Side-chain requirements of a minibinder against a histidine kinase-like protein

A site that sets a helix beside an exposed β-strand poses two chemical problems at once: a partner must satisfy the hydrogen bonds of the strand's backbone while fitting nonpolar side chains bordered by charged ones. Such a site, on a histidine kinase-like protein from an unclassified Novosphingobium, was the target of a 68-residue minibinder. All structures, and all gains, losses and neutral effects, were computed rather than measured.

The target sequence was: MRAPWLTTIALVVGELAVNSSKHGAIAHGGAITLSSEDQDGDIVITWHEVSNRPVQATSRDGGQGLNLINRIVRLREGAIDLDWQPDGLTARLRFKGGVAA

The starting binder sequence was: MSVREQLRLIAANLEVLIELIEAEFGPGVEFRLRSDVEPSYTEEEREEIEEEAEEVIERIRERLKRRR

In the starting model, the binder's strand paired with the target's backbone from Gly30 to Ser36. Its first helix lay between the target's helix and sheet, and its second ran along the target's helix. Each variant was made from, and compared with, the best design so far, called the current lead.

The first mutation was Ile10 to Trp in the binder's first helix, where isoleucine touched target Ile9, Ile43 and Ile45. The variant was predicted to perform worse than the starting design and was set aside. Tryptophan kept those contacts and also reached target Trp5 and Leu6. Its ring may have been too bulky to sit comfortably between helix and sheet, despite touching more residues.

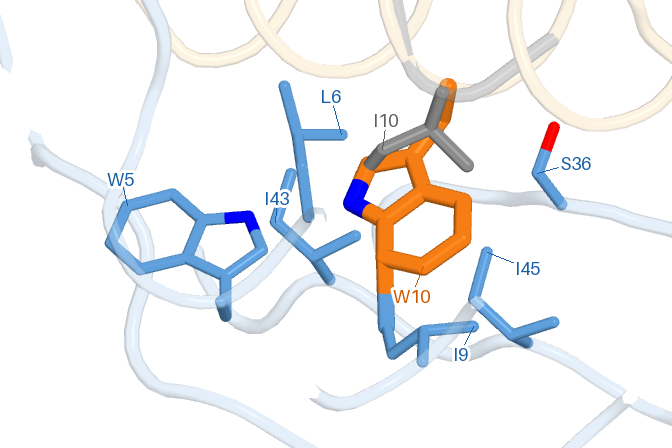
Binder Ile10 to Trp, with the old side chain in gray, the new one in orange, and target residues including Trp5, Ile9, Ile43 and Ile45 in blue. Here and below, any dashes link polar atoms that lie close in one sampled model; the text follows the consensus of the predictions, so the two can differ.

In the binder's second helix, Glu54 to Arg was combined with Ile60 to Val. Glu54 had no lasting contact with the target, while Ile60 lay against target Gly14 and Val18. The pair probably made no difference to predicted binding and was not kept. Arg54 also stayed clear of the target, and valine retained both contacts, suggesting that isoleucine's extra methyl group was dispensable.

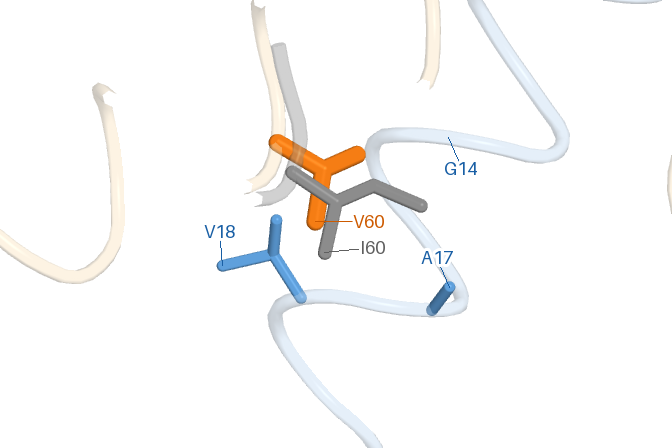
Binder Ile60 to Val, beside target Gly14, Ala17 and Val18.

Ile18 to Val shortened a residue of the binder's first helix that rested on target Leu34. This did not move predicted binding, and the current lead stood. Valine only grazed Leu34, a loss perhaps tolerated because binder Leu14 and Leu33 also covered that residue.

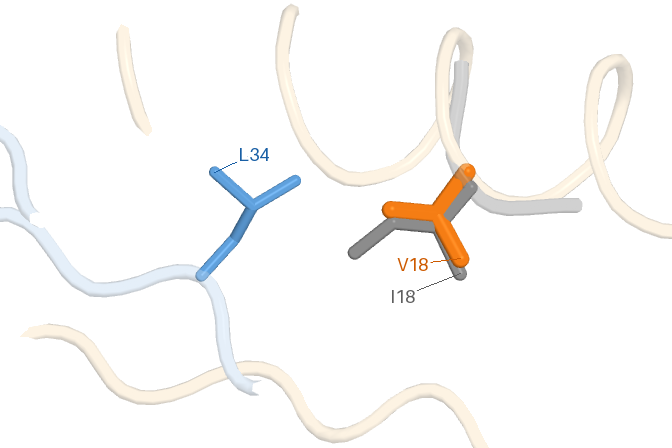
Binder Ile18 to Val, beside target Leu34.

Phe25 to Leu, in the binder's first helix, was paired with Ile60 to Val. Phe25 had only brushed target Ile26, and Ile60 touched target Gly14 and Val18. The modelled interface was likely as good as that of the current lead, which was retained. Leucine met Ile26 more fully and valine kept its partners, so these conservative exchanges apparently preserved the fit without improving it.

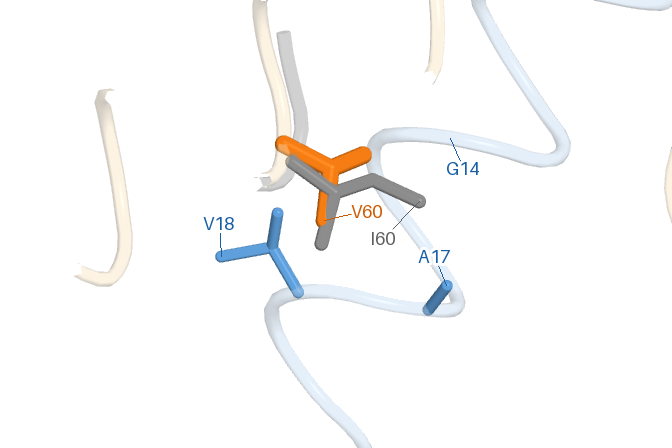
Binder Ile60 to Val, with target Gly14, Ala17 and Val18.

The next variant joined Val3 to Lys, in the binder's first helix, with Arg34 to Gln, in its strand. Val3 touched target Asp38 and Gly97, while Arg34 lay over target Thr33 and Ser35 and made backbone hydrogen bonds to Leu34 and Ser36. According to the model, the pair likely enhanced binding, and it became the current lead. Lys3 hydrogen-bonded to the backbone of target Gly41 and touched Ile43 and Gly98, while Gln34 preserved the strand contacts. Binder Gln6 also gained a hydrogen bond to the backbone of target Val99. A long, basic side chain plausibly suited this acidic neighbourhood, although neither mutation was tested alone.

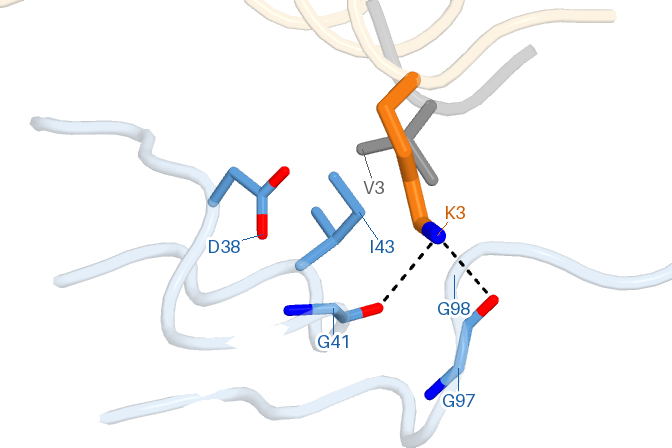
Binder Val3 to Lys, among target Asp38, Gly41, Ile43, Gly97 and Gly98.

Phe31 to Gln, in the binder's strand, was made with Glu51 to Phe, in its second helix. Phe31 sat against target Ile26, Ile32 and Trp47, and Glu51 touched target Arg2. The variant was predicted to perform far worse than the current lead and was dropped. Gln31 kept only a faint contact with Ile32, and Phe51 found no consistent partner. Placing an amide in a nonpolar cluster was the likelier cause, though position 51 may have contributed.

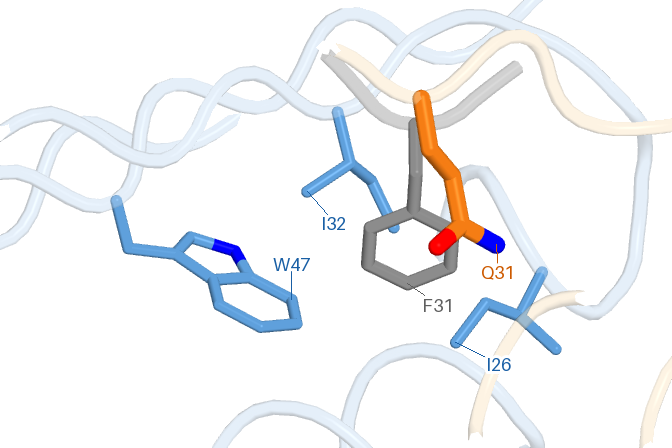
Binder Phe31 to Gln, beside target Ile26, Ile32 and Trp47.

Asn13 to Leu altered a residue of the binder's first helix that touched target Leu6 and hydrogen-bonded to its backbone. The mutation probably improved binding in the model and was carried forward. Leucine gave up the hydrogen bond but lay against target Leu6, Ile9 and Ala10. Covering this nonpolar face of the helix appeared to be worth more than the polar bond it replaced.

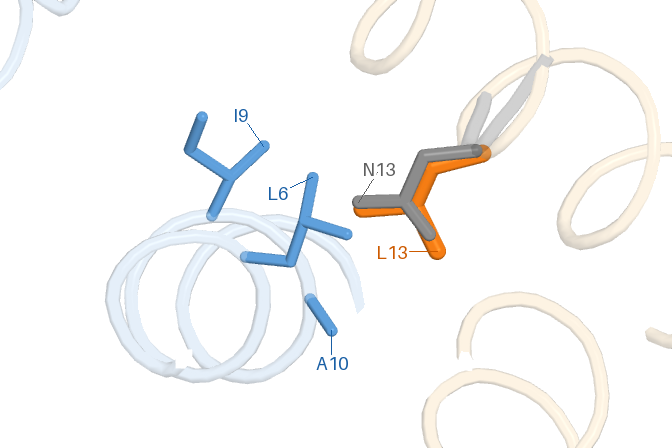
Binder Asn13 to Leu, beside target Leu6, Ile9 and Ala10.

Leu17 to Met and Glu51 to Tyr changed the binder's first and second helices, respectively. Leu17 touched target Ala10 and Val13, whereas Glu51 by now had no regular partner. Predicted binding did not move, and neither mutation was kept. Methionine met the same residues as leucine, presumably because it is flexible and similar in volume, and tyrosine did not engage the target.

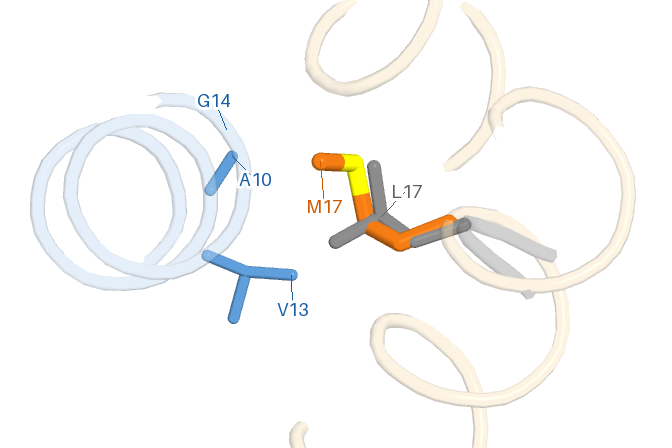
Binder Leu17 to Met, beside target Ala10, Val13 and Gly14.

Ile49 to Leu changed a residue of the binder's second helix that only skimmed target Leu6. The computed interface was likely equal to that of the current lead, so isoleucine stayed. Leucine made the same marginal contact, suggesting that branching mattered little at this distance from the target.

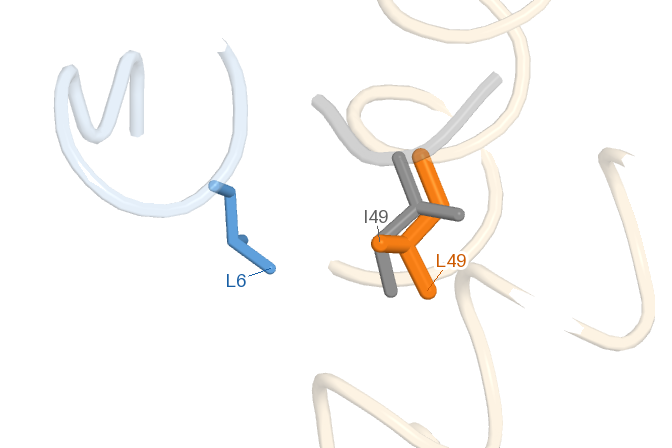
Binder Ile49 to Leu, with target Leu6.

Lys3 to His replaced a binder residue that now formed a salt bridge with target Asp38, bonded to the backbone of Gly41 and touched Ile43. The model indicated that this likely had no effect on binding, and lysine was retained. Histidine hydrogen-bonded to target Asp38 and the backbone of Gly97, and touched Gly41, Ile43 and Gly98. One set of polar contacts seemed able to stand in for another.

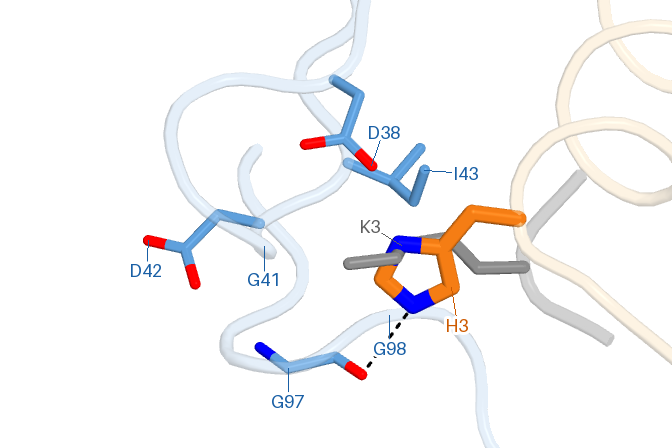
Binder Lys3 to His, among target Asp38, Gly41, Ile43, Gly97 and Gly98.

Ile60 to Leu returned to the binder position over target Gly14 and Val18. The variant was predicted to perform worse than the current lead and was discarded. Leucine kept Val18 but lost Gly14, and binder Arg59 parted from target Leu11. Since valine had been tolerated, a side chain branched at the β-carbon may have better fitted the shallow surface left by the glycine.

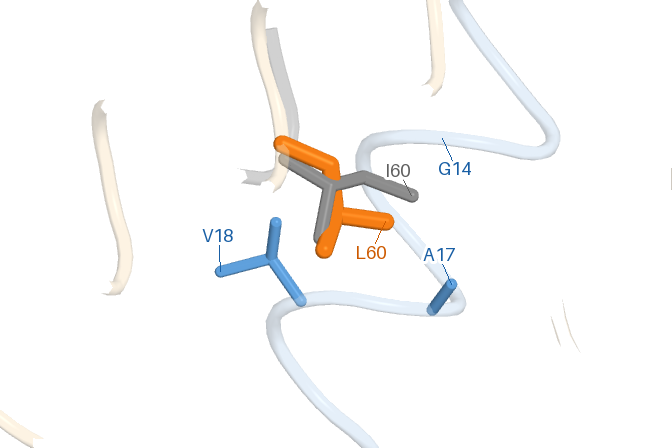
Binder Ile60 to Leu, beside target Gly14, Ala17 and Val18.

Glu48 to Ala truncated a residue of the binder's second helix that touched target Arg2 and Ala3 and bonded to the latter's backbone. It probably made no difference to computed binding and was not adopted. Alanine merely brushed target Met1. The lost contacts may have been worth little because they involved a terminal loop, where water competes for polar groups.

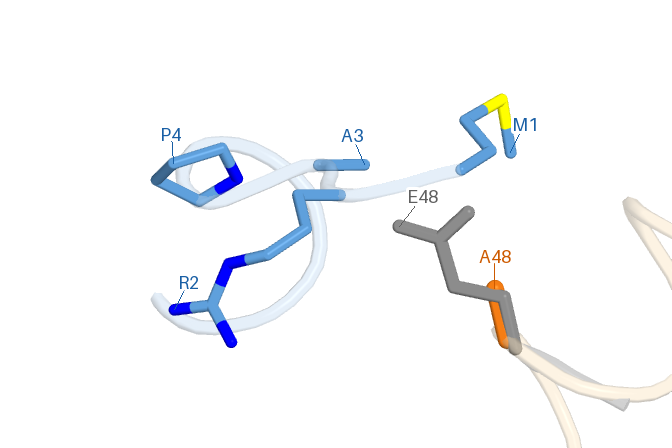
Binder Glu48 to Ala, with target Met1, Arg2, Ala3 and Pro4.

Glu52 to Ala and Arg63 to Glu were made together in the binder's second helix. Glu52 hydrogen-bonded to target Thr7, while Arg63 touched target Val18 and formed a salt bridge with Glu15 but lay near the like charge of Lys22. The pair improved predicted binding and became the current lead. Ala52 settled against target Leu6 and Thr7, Glu63 formed a salt bridge with target Lys22, and binder Arg59 took over the bridge to Glu15. Closer packing and better-matched charges were both plausible reasons, which this variant could not separate.

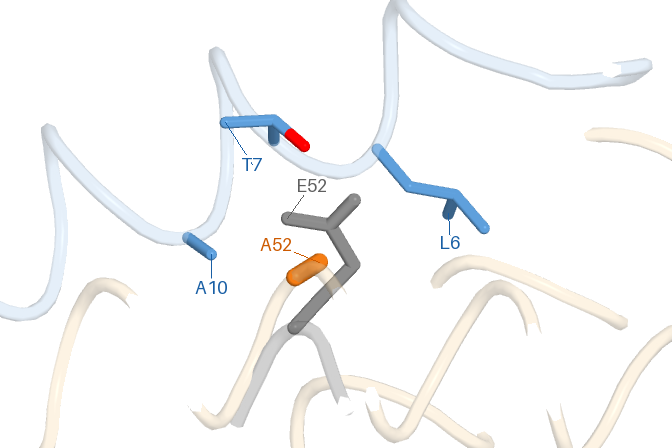
Binder Glu52 to Ala, beside target Leu6, Thr7 and Ala10.

Leu17 to Trp was combined with Gln34 to Asn. Binder Leu17 touched target Ala10 and Val13, and binder Gln34 lay over target Thr33 and Ser35 in the paired strands. The modelled interface was likely far worse than that of the current lead, and both mutations were rejected. Trp17 lost Ala10 and touched target Val13, Ala17 and Trp47, while Asn34 kept the backbone bonds but lost Thr33. Binder Leu7 and Ile21 also lost contacts, suggesting that the large ring displaced the first helix, although its effect was not isolated.

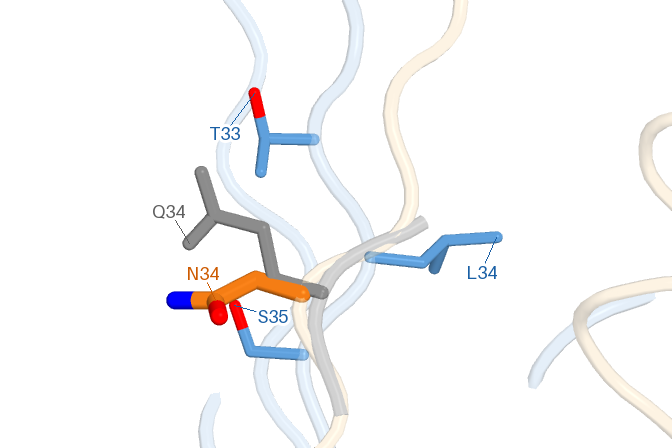
Binder Gln34 to Asn, beside target Thr33, Leu34 and Ser35.

Leu17 to Tyr was made with Arg32 to Lys. Binder Leu17 again began on target Ala10 and Val13, while Arg32, in the binder's strand, touched target Thr33 and made backbone bonds to Ile32 and Leu34. In the model the pair likely diminished binding, and it was not kept. Lysine preserved arginine's contacts, and tyrosine kept leucine's while bonding to the backbone of Ala10. Binder Leu7 and Ile21 lost the same contacts as in the tryptophan variant, pointing tentatively to crowding at position 17.

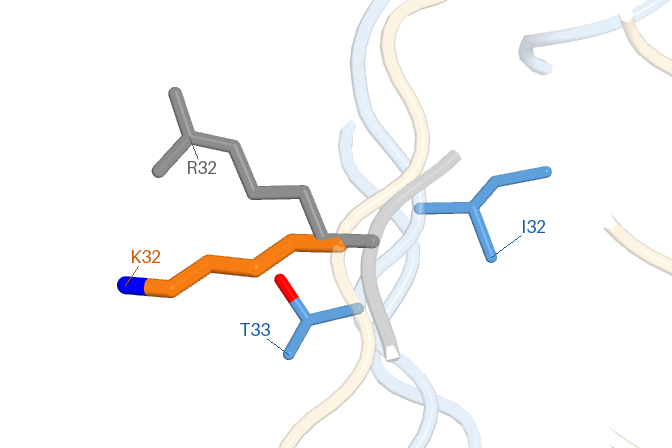
Binder Arg32 to Lys, beside target Ile32 and Thr33.

Leu13 to Phe changed the binder residue lying on target Leu6, Ile9 and Ala10. The variant was predicted to perform worse than the current lead, so leucine remained. Phenylalanine added target Val13 to these partners, but binder Leu17 lost Ala10 and Val13, and binder Ile21 lost target Ala17. The ring apparently gained its reach at its neighbours' expense.

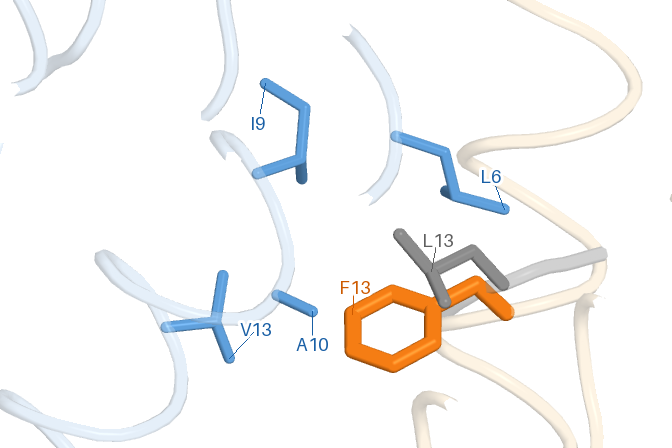
Binder Leu13 to Phe, beside target Leu6, Ile9, Ala10 and Val13.

Ala52 to Glu restored the binder's original residue where alanine touched target Leu6 and Thr7, leaving binder Glu63 in place. It probably impaired modelled binding and was not adopted. Glutamate regained its hydrogen bond to Thr7 but lost Leu6, and binder Leu17, Ile21 and Phe25 also lost contacts. Alanine was thus favored in its own right, perhaps because it let the helices approach closely, while the contribution of Glu63 remained unresolved.

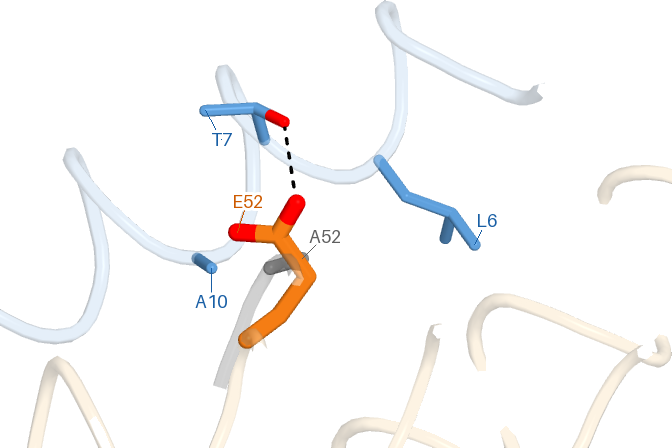
Binder Ala52 to Glu, beside target Leu6, Thr7 and Ala10.

Phe31 to Ile exchanged a residue of the binder's strand that now touched target Ile32 and Trp47. Predicted binding did not move, and phenylalanine was retained. Isoleucine kept Ile32 but did not reach Trp47. Set beside the glutamine variant, this suggested that nonpolar character mattered more here than an aromatic ring.

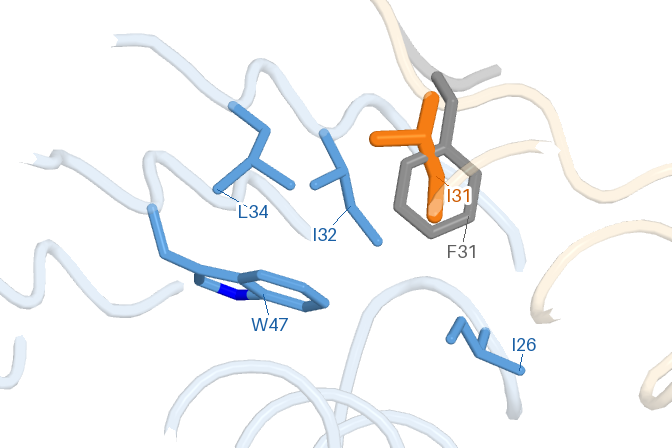
Binder Phe31 to Ile, with target Ile26, Ile32, Leu34 and Trp47.

Ile10 to Glu and Leu13 to Val changed adjacent turns of the binder's first helix. Ile10 touched target Trp5, Ile9, Ile43 and Ile45, and Leu13 touched target Leu6, Ile9 and Ala10. The computed interface was likely far worse than that of the current lead, which stood. Glu10 retained only Trp5 and Ile43, and Val13 met only Trp5 and Leu6, so neither covered Ile9. Burying a charge and shortening its neighbour probably both carried a cost, in unknown proportions.

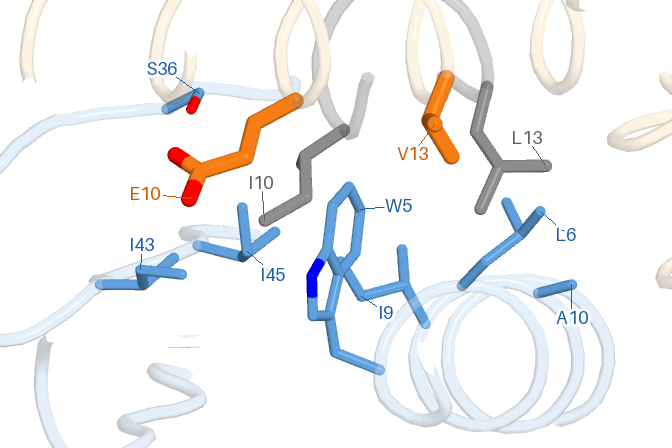
Binder Ile10 to Glu and Leu13 to Val, among target Trp5, Leu6, Ile9, Ala10, Ile43 and Ile45.

The best design overall carried Val3 to Lys, Asn13 to Leu, Arg34 to Gln, Glu52 to Ala and Arg63 to Glu. It was predicted to be far better than the starting binder, with a confidently modelled interface.

Its sequence was: MSKREQLRLIAALLEVLIELIEAEFGPGVEFRLQSDVEPSYTEEEREEIEEAAEEVIERIREELKRRR

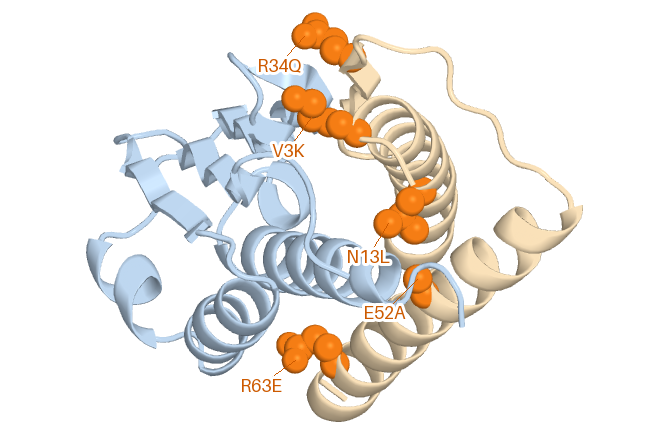
The whole final complex, with the target in pale blue, the binder in pale orange and the side chains that differ from the start as orange spheres.

Taken together, the predictions favored a binder that paired its strand, from residue 30 to the loop at 36, with the target's backbone and laid medium-sized nonpolar side chains alongside. On the binder, this meant isoleucine at 10, leucine at 13, leucine or methionine at 17, and phenylalanine or isoleucine at 31. In the second helix they favored alanine over glutamate at 52, and a β-branched residue at 60. At the rim, lysine or histidine at 3 suited the surroundings of target Asp38, and binder Arg59 and Glu63 complemented target Glu15 and Lys22, although the separate value of these polar contacts was not established.

The predictions were indifferent to the modest changes made at binder positions 18, 25, 48, 49 and 54. They disfavored variants with aromatic rings at 10, 13 or 17, leucine at 60, or a polar or charged group at 10, 13, 31 or 52. At these positions, a nonpolar side chain of fitting size was favored over one that offered an extra contact or hydrogen bond.